The binder covers a surface of strands and loops on the phage major tail protein of the TP901-1 family, from Bacteroidales. Hydrophobic side chains lie there among acidic residues, lysines and exposed backbone, and the starting design, a 71-residue minibinder, meets them mainly with its first helix.

Target sequence: MANSGITWGKPLVEFGLTGEEDAAPSSFKTMPTAEENTVLLTTVKGSANELYGEGHELVARKMQKSYKQLAMSVFIPSGTEEPIPDEDGVVKDEYAVRLTPEDDTLEGFIMRKCSVEVEEEWSSAKGKMLKYIFSSLKPKTGKMIEKYKKAESLDVG

Starting binder: SYSAEEIKRMFERAYQNALLSRIIDDDDPEAAIARLRRFYRRLLREVEREGGDGPEVRRLYREFLRAARRQ

Predicted structure:
């Protein structure tokens, strides 16, 4: 998969349970170190829902809305607790995720309400890895994805 | 005053910020272009006010504008 042309460096990736009324969490936890070049923000384009009469003519077509995915593979050192609890790769709760690039002049983003998928991977070269996929959901108010910058250090000037 | 390398890094950062805006706002290349143009105008004023290399700012703008239009 090709990168989107955006380079995060060694970003700070934070997560927390989506709050009441789909608000951002009041506090965030930090994700473990991600493997280089695995932190990827993509748009998943919507597909068409099509209805056909008698199997011959297109009767109706409706496009599903696009959504965003933030994927990353994080290193899990031996004895370290997994960041987000799952049952066989299924995460029941919805999470917010935000990313701050290493370069503090760059803008990051937040997705306040995500479904989360996780896959475990182990190799002798890398040890235990968890691949997380955060898929954006439409919150009750606001946008699926919004710009995010730490409040004081970059926009005060 | 600003060095050529510093000016180039500032454009690279602005370009990445513009690309992120495009991703957030449905992959609209015109949003990236508009944001890059605003950055260019501000930087050019600042560089020329300090007696710096305005022509290099203009050259880099054209380069990154071309890159933005190819996206």
């Amino acid at each position: 998969m090709a990168n989107s042309g955006i380079t995060w460096g060694k970003p700070l990736v934070e997560f927390g349970l989506t709050g009441e009324e789909d608000a951002a969490p009041s506090s965030f936890k930090t994700m473990p170190t991600a493997e280089e070049n695995t932190v990827l923000l993509t748009t998943v384009k919507g597909s068409a829902n099509e209805l056909y009469g008698e199997g011959h003519e297109l009767v109706a077509r409706k496009m599903q809305k696009s959504y965003k995915q933030l994927a990353m593979s994080v290193f899990i050192p031996s004895g370290t607790e997994e960041p987000i609890p799952d049952e066989d790769g299924v995460v029941k709760d919805e999470y917010a995720v935000r990313l701050t690039p290493e370069d503090d002049t760059l803008e990051g983003f937040i997705m306040r309400k995500c479904s989360v998928e996780v896959e475990e991977e182990w190799s002798s070269a890398k040890g235990k890895m968890l691949k997380y996929i955060f898929s954006s959901l439409k919150p009750k108010t606001g946008k699926m994805i919004e710009k995010y910058k730490k409040a004081e250090s970059l926009d005060v000037g | 005053s600003y060095s050529a390398e510093e000016i180039k890094r500032m454009f690279e950062r602005a370009y990445q910020n513009a690309l992120l805006s495009r991703i957030i706002d449905d992959d609209d290349p015109e949003a990236a272009i508009a944001r890059l143009r605003r950055f260019y105008r501000r930087l050019l004023r600042e560089v020329e006010r300090e007696g710096g290399d305005g022509p290099e700012v203009r050259r880099l703008y054209r380069e990154f504008l071309r890159a933005a239009r190819r996206q």

The structures here are modelled, so every effect on binding is a prediction and none is a measurement. All mutations are in the binder, and each mutant is made from, and compared with, the best design so far.

## Mutant 1

Binder Gln16 touches target Ile6, Thr7 and Leu106 and hydrogen-bonds to the Thr7 backbone. Binder Ile23 touches target Ile6 and Leu41, with a backbone hydrogen bond to Lys68. How does p.Gln16Met + p.Ile23Met affect complex formation?

Result: It is predicted to be about unchanged, and the starting design stays. Met16 touches target Ile6 and Trp8 but loses the hydrogen bond, while Met23 adds target Thr42 and Thr43. Gains and losses may cancel.

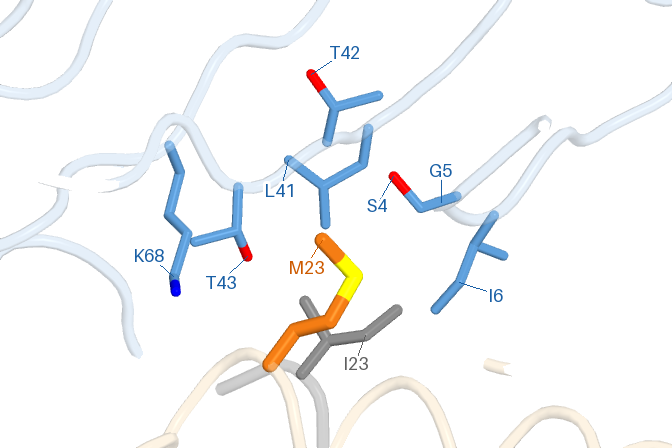
The p.Ile23Met site near target Ile6, Leu41, Thr42 and Lys68, with the old side chain gray, the new one orange and target residues blue. Throughout, dashed lines are the polar contacts of just the one model drawn; some don't hold up in repeat predictions, and the text doesn't count them.

## Mutant 2

Binder Arg13 forms a salt bridge with target Asp103 and touches Leu106, while binder Gln16 bonds to the target's Thr7 backbone. Does p.Arg13Gln + p.Gln16Asp compromise recognition?

Result: Yes, predicted recognition suffers greatly, and no reliable pose emerges. Removing a positive charge while placing a carboxylate beside hydrophobic residues may be costly, though neither mutation can be blamed alone.

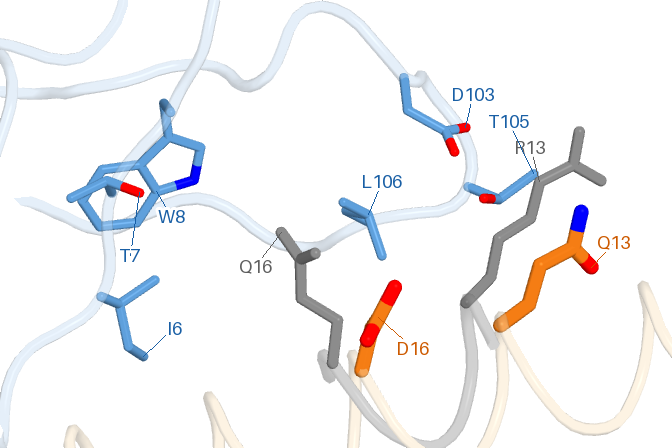
The p.Arg13Gln + p.Gln16Asp sites with target Ile6, Thr7, Asp103 and Leu106.

## Mutant 3

Binder Leu20 rests against target Ile6, Glu107 and Gly108, whereas Asp27, in a binder loop, has no lasting contact. Does p.Leu20Lys + p.Asp27Glu raise binding?

Result: It doesn't; predicted binding falls sharply, and the binder cannot be placed with confidence. The likelier cause is the cost of burying lysine's charge where leucine sat.

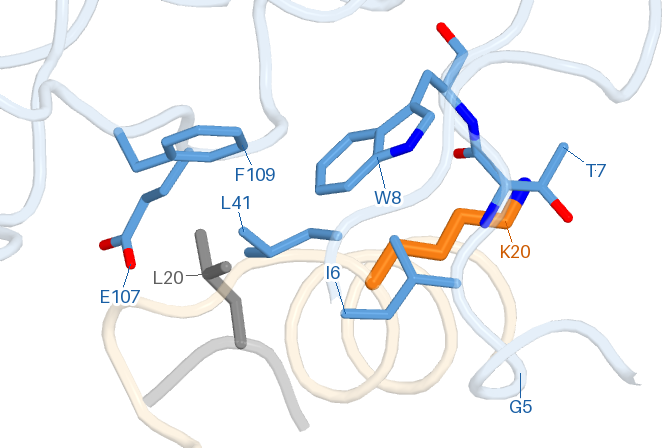
The p.Leu20Lys change laid onto the earlier pose, with target Ile6, Glu107 and Phe109.

## Mutant 4

Binder Ser21 hydrogen-bonds to target Lys147, and binder Asp27 has no steady partner. Would adopting p.Ser21Trp + p.Asp27Asn improve the design?

Result: No, it is a predicted setback, with no dependable pose. Tryptophan may be too bulky for this polar spot, although the loop's lost charge could also matter.

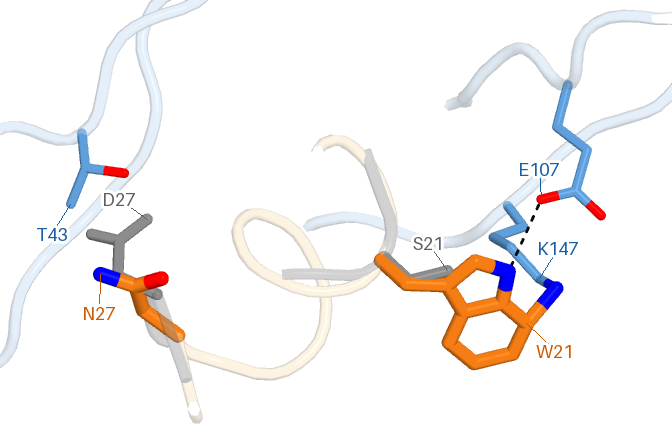
The p.Ser21Trp + p.Asp27Asn sites with target Thr43, Glu107 and Lys147.

## Mutant 5

Binder Arg13 pairs with target Asp103. One helical turn along, Asn17 hydrogen-bonds to the backbone of target Thr105 and Glu107 and lies against Leu106. What does p.Arg13Ser + p.Asn17Phe do to the bound state?

Result: The modelled bound state is strongly destabilised, leaving its geometry uncertain. A phenyl ring cannot replace the amide's hydrogen bonds, which plausibly explains much of the loss, but Ser13 may contribute.

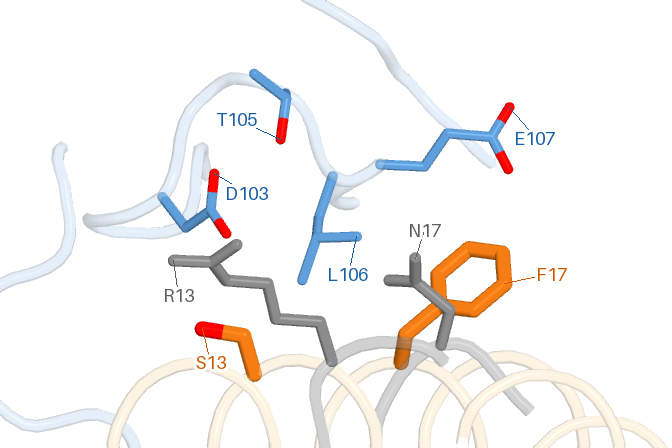
The p.Arg13Ser + p.Asn17Phe sites with target Asp103, Thr105, Leu106 and Glu107.

## Mutant 6

Ser21, on the binder's first helix, offers target Lys147 a neutral hydrogen-bond partner. What outcome do you predict for complex formation with p.Ser21Glu?

Result: Complex formation is predicted to be favoured, and this becomes the best design so far. Glu21 forms a salt bridge with target Lys147, and binder Leu20 gains contact with target Phe109. The charge pair apparently outweighs repulsion from nearby target Glu107.

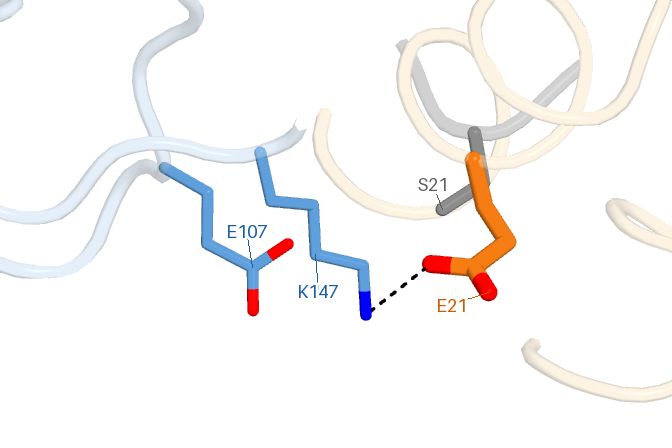
The p.Ser21Glu site with target Glu107 and Lys147.

## Mutant 7

Binder Gln16 bonds to the target's Thr7 backbone and touches Leu106, while the binder's terminal Gln71 grazes target Ser4. Does p.Gln16Trp + p.Gln71Ser compromise recognition?

Result: Yes, recognition is predicted to be severely compromised, with no trustworthy pose. Since Gln71 is peripheral, crowding by the large indole at position 16 is the more plausible cause.

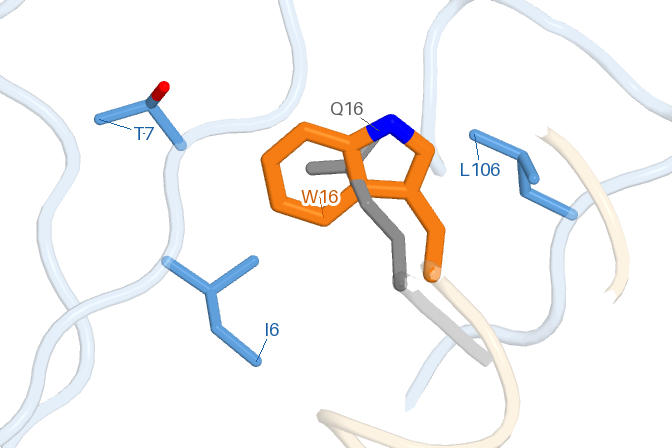
The p.Gln16Trp site with target Ile6, Thr7 and Leu106.

## Mutant 8

In the best design so far, binder Arg13 lies against target Thr105 and Leu106 without a salt bridge. Does p.Arg13Asn raise binding?

Result: It doesn't; predicted binding is essentially flat, and the mutation is set aside. Asn13 hydrogen-bonds to target Asp103 and Thr105 and still touches Leu106. Binder Gln16, however, loses its bond to target Thr7, perhaps offsetting the gain.

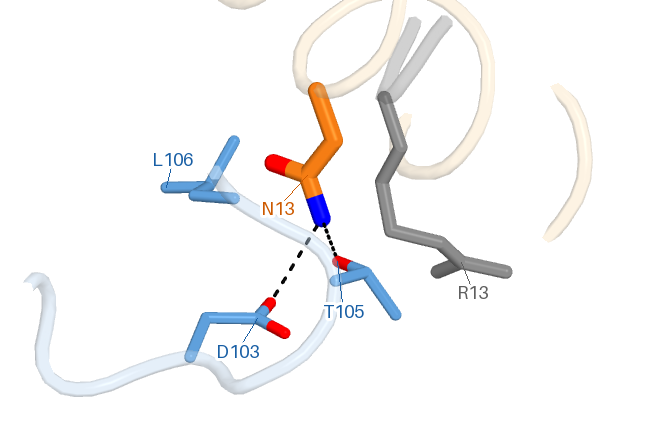
The p.Arg13Asn site with target Asp103, Thr105 and Leu106.

## Mutant 9

Leu19, on the binder's first helix, leans on target Ile6. Would switching to p.Leu19Tyr improve the design?

Result: No, the prediction is a setback. Tyr19 still meets target Ile6, but binder Leu20 no longer does, and new hydrogen bonds elsewhere do not compensate. The larger ring may disturb how the neighbouring leucine sits.

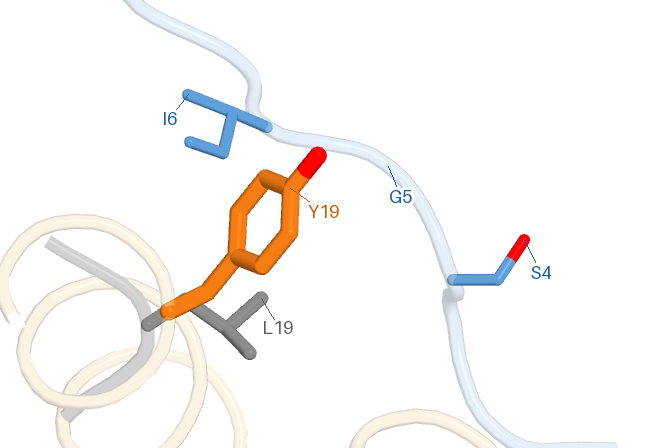
The p.Leu19Tyr site with target Ser4, Gly5 and Ile6.

## Mutant 10

Binder Ile7 makes no persistent target contact, while binder Ile23 touches target Ser4, Leu41 and Lys68. How would you characterise the impact of p.Ile7Leu + p.Ile23Met on the bound state?

Result: Its computed stability is about the same, so neither mutation is kept. Met23 touches target Leu41, Thr42 and Lys68, with a backbone hydrogen bond to that lysine. This patch seems to accommodate either hydrophobic side chain.

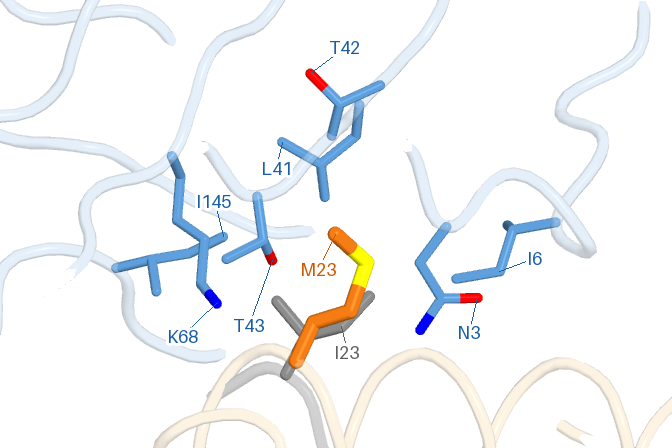
The p.Ile23Met site with target Leu41, Thr42 and Lys68.

## Mutant 11

Binder Leu20 contacts target Ile6, Glu107, Gly108 and Phe109, and binder Glu21 pairs with target Lys147. How does complex formation fare with p.Leu20Val + p.Glu21Asp?

Result: It is predicted to be strongly disfavoured, and no clear pose forms. Both mutations preserve chemical class but shorten the side chain, suggesting that reach matters at one or both positions. Both new residues also favour helices less.

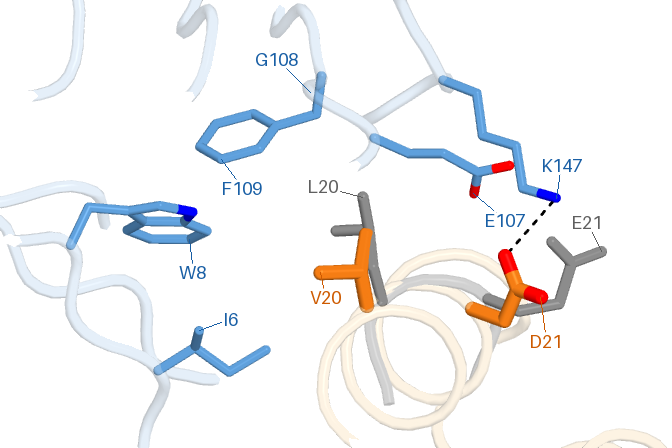
The p.Leu20Val + p.Glu21Asp sites with target Ile6, Glu107, Phe109 and Lys147.

## Mutant 12

Binder Arg13 touches target Thr105 and Leu106, and binder Glu21 bridges to target Lys147. Does p.Arg13Met + p.Glu21Gln compromise recognition?

Result: Yes, predicted recognition is compromised. Met13 retains only target Leu106, Gln21 merely brushes target Glu107 and Lys147, and binder Leu20 loses target Ile6. Glutamine has glutamate's length without its charge, so the missing salt bridge is a likely contributor.

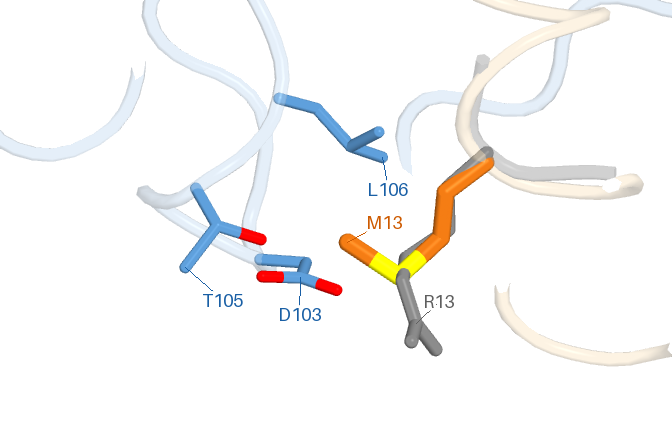
The p.Arg13Met site with target Asp103, Thr105 and Leu106.

## Mutant 13

Binder Arg13 sits against target Thr105 and Leu106, and binder Ile23 against target Ser4, Leu41 and Lys68. Does p.Arg13Asn + p.Ile23Met raise binding?

Result: It does in the prediction, and both mutations join Glu21 in the best design so far. Asn13 hydrogen-bonds to target Asp103 and Thr105, while Met23 spans target Ile6, Leu41, Thr42 and Lys68. Earlier mutants carrying just one of these were neutral, so two small benefits may be adding up.

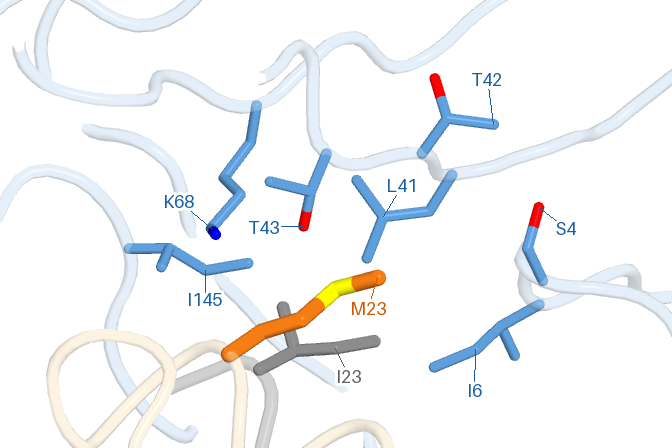
The p.Ile23Met site with target Ile6, Leu41, Thr42 and Lys68.

## Mutant 14

Binder Leu20 nestles among target Ile6, Glu107 and Phe109, and Phe64, on the binder's third helix, touches target Met1. Would p.Leu20Asn + p.Phe64Val be an improvement?

Result: No, it is a large predicted setback, without a credible pose. A polar amide probably suits the hydrophobic surroundings of position 20 poorly. This fits the other Leu20 replacements, though each comes with a second mutation.

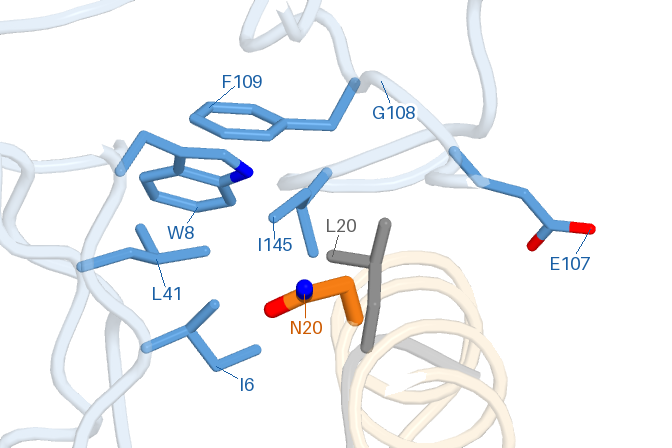
The p.Leu20Asn change laid onto the earlier pose, with target Ile6, Glu107 and Phe109.

## Mutant 15

The binder's loop residue Asp27 now forms a salt bridge with target Lys68. What is the impact of p.Asp27Thr on the bound state?

Result: The bound state is predicted to be destabilised. Thr27 finds no steady partner, and the bridge from binder Glu21 to target Lys147 also disappears. The loop's charge may help position the neighbouring helix, even though it had no stable contact at the start.

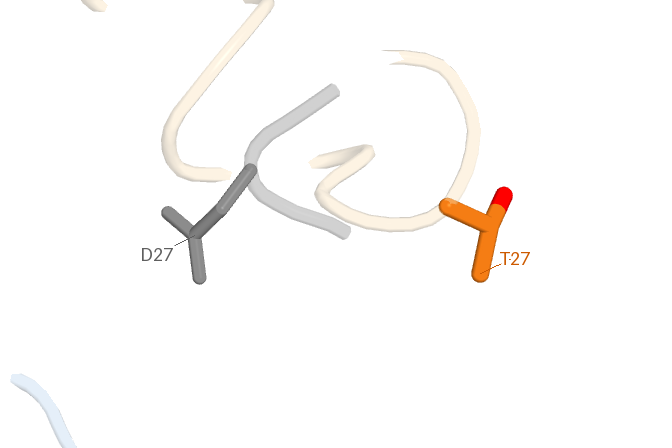
The p.Asp27Thr site, with the old binder laid onto the new pose and no target residue close enough to draw.

## Mutant 16

Binder Asp25, in the loop, skims target Lys143. Arg35, on the binder's second helix, pairs with target Glu107 near the like-charged Lys147. What do you predict for complex formation with p.Asp25Asn + p.Arg35Lys?

Result: It is predicted to be favoured, and both mutations are carried forward. Asn25 and Lys35 make the same contacts as their predecessors, so the contacts do not explain the gain, and neither mutation can claim it alone.

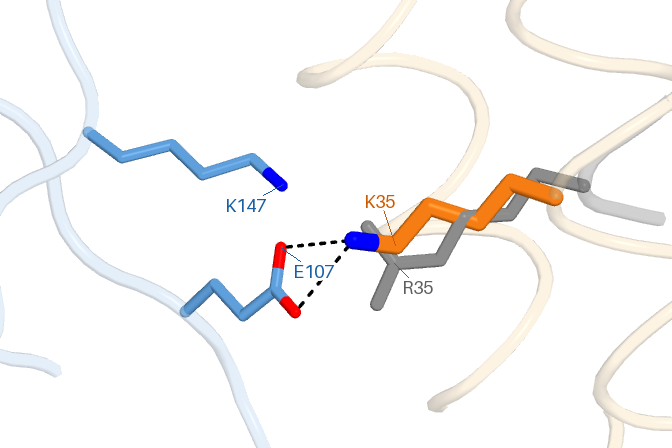
The p.Arg35Lys site with target Glu107 and Lys147.

## Mutant 17

Binder Gln16 now touches target Ile6 and Leu106, and binder Asn25 only just reaches target Lys143. Does p.Gln16Met + p.Asn25Glu compromise recognition?

Result: No, predicted recognition is about the same, and the best design so far stands. Met16 contacts target Trp8 and Leu106, and Glu25 forms a salt bridge with target Lys143. A bridge at the rim may barely repay the cost of displacing water.

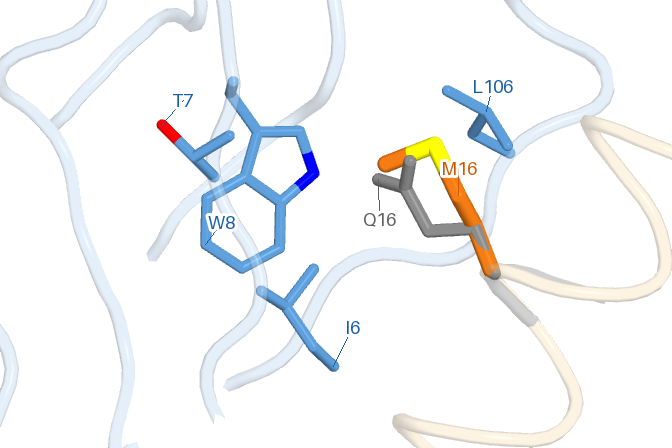
The p.Gln16Met site with target Ile6, Trp8 and Leu106.

## Mutant 18

Binder Glu21 pairs with target Lys147, while binder Asp27 pairs with target Lys68 and hydrogen-bonds to Thr43. Does p.Glu21Ser + p.Asp27Glu raise binding?

Result: It doesn't; it greatly lowers predicted binding. Neither new residue holds a target contact, and binder Lys35 loses target Glu107, although binder Asp26 picks up target Lys68. Undoing the earlier gain at position 21 probably hurts, and glutamate may be too long at 27.

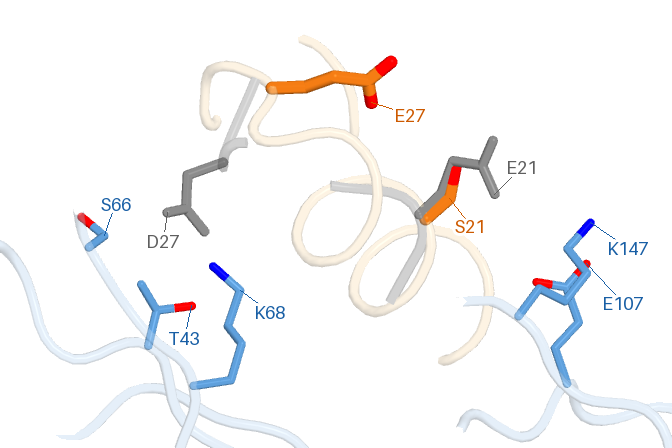
The p.Glu21Ser + p.Asp27Glu sites with target Thr43, Lys68, Glu107 and Lys147.

## Mutant 19

Binder Tyr15 touches target Met1. Binder Ile24 lies along target Ile145, Glu146 and Lys147, with a backbone hydrogen bond to Lys143. Would moving to p.Tyr15Ile + p.Ile24Phe improve the design?

Result: No, a major setback is predicted, and the binder's placement is uncertain. Phenylalanine may not fit the space that isoleucine fills at position 24, though losing Tyr15 could also count.

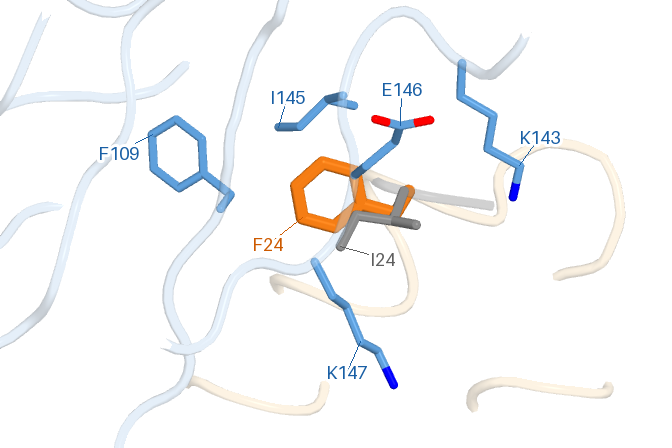
The p.Ile24Phe change laid onto the earlier pose, with target Lys143, Ile145, Glu146 and Lys147.

## What the target wants

The best design overall is mutant 16, which differs from the start by p.Arg13Asn + p.Ser21Glu + p.Ile23Met + p.Asp25Asn + p.Arg35Lys. It is predicted to bind far better than the starting design, with a confidently modelled interface.

Final binder: SYSAEEIKRMFENAYQNALLERMINDDDPEAAIAKLRRFYRRLLREVEREGGDGPEVRRLYREFLRAARRQ

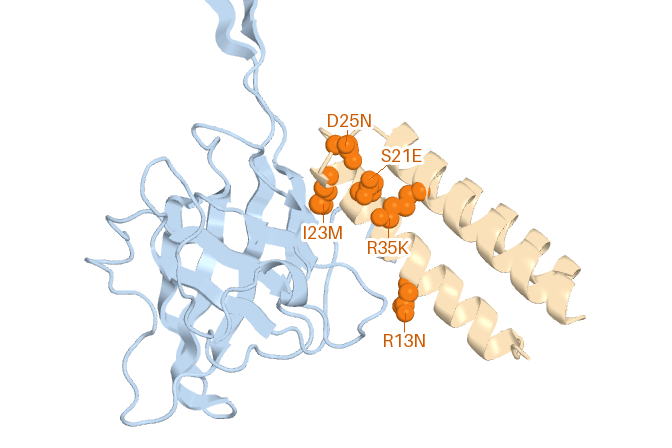
The final complex, with the target pale blue, the binder pale orange and side chains that differ from the start as orange spheres.

The predictions favour a first helix with an aliphatic centre. Binder Leu19, Leu20, Met23 and Ile24 together cover target Ile6, Leu41, Phe109 and Ile145. Beside them, the short amides of binder Asn13 and Asn17 hydrogen-bond to the target loop from Asp103 to Glu107, with Asn13 showing a benefit only alongside Met23. Binder position 16 appears to accept glutamine or methionine.

Around that centre, the predictions favour complementary charges of suitable length: binder Glu21 for target Lys147, binder Asp27 for target Lys68, and binder Lys35, introduced together with Asn25, for target Glu107.

They argue against tyrosine at binder position 19 and against removing the acids at 21 and 27. Less certainly, because the evidence comes from paired mutations, they also disfavour charged, polar or shorter residues at 20, aspartate at 16, and large aromatic rings at 16, 17, 21 and 24.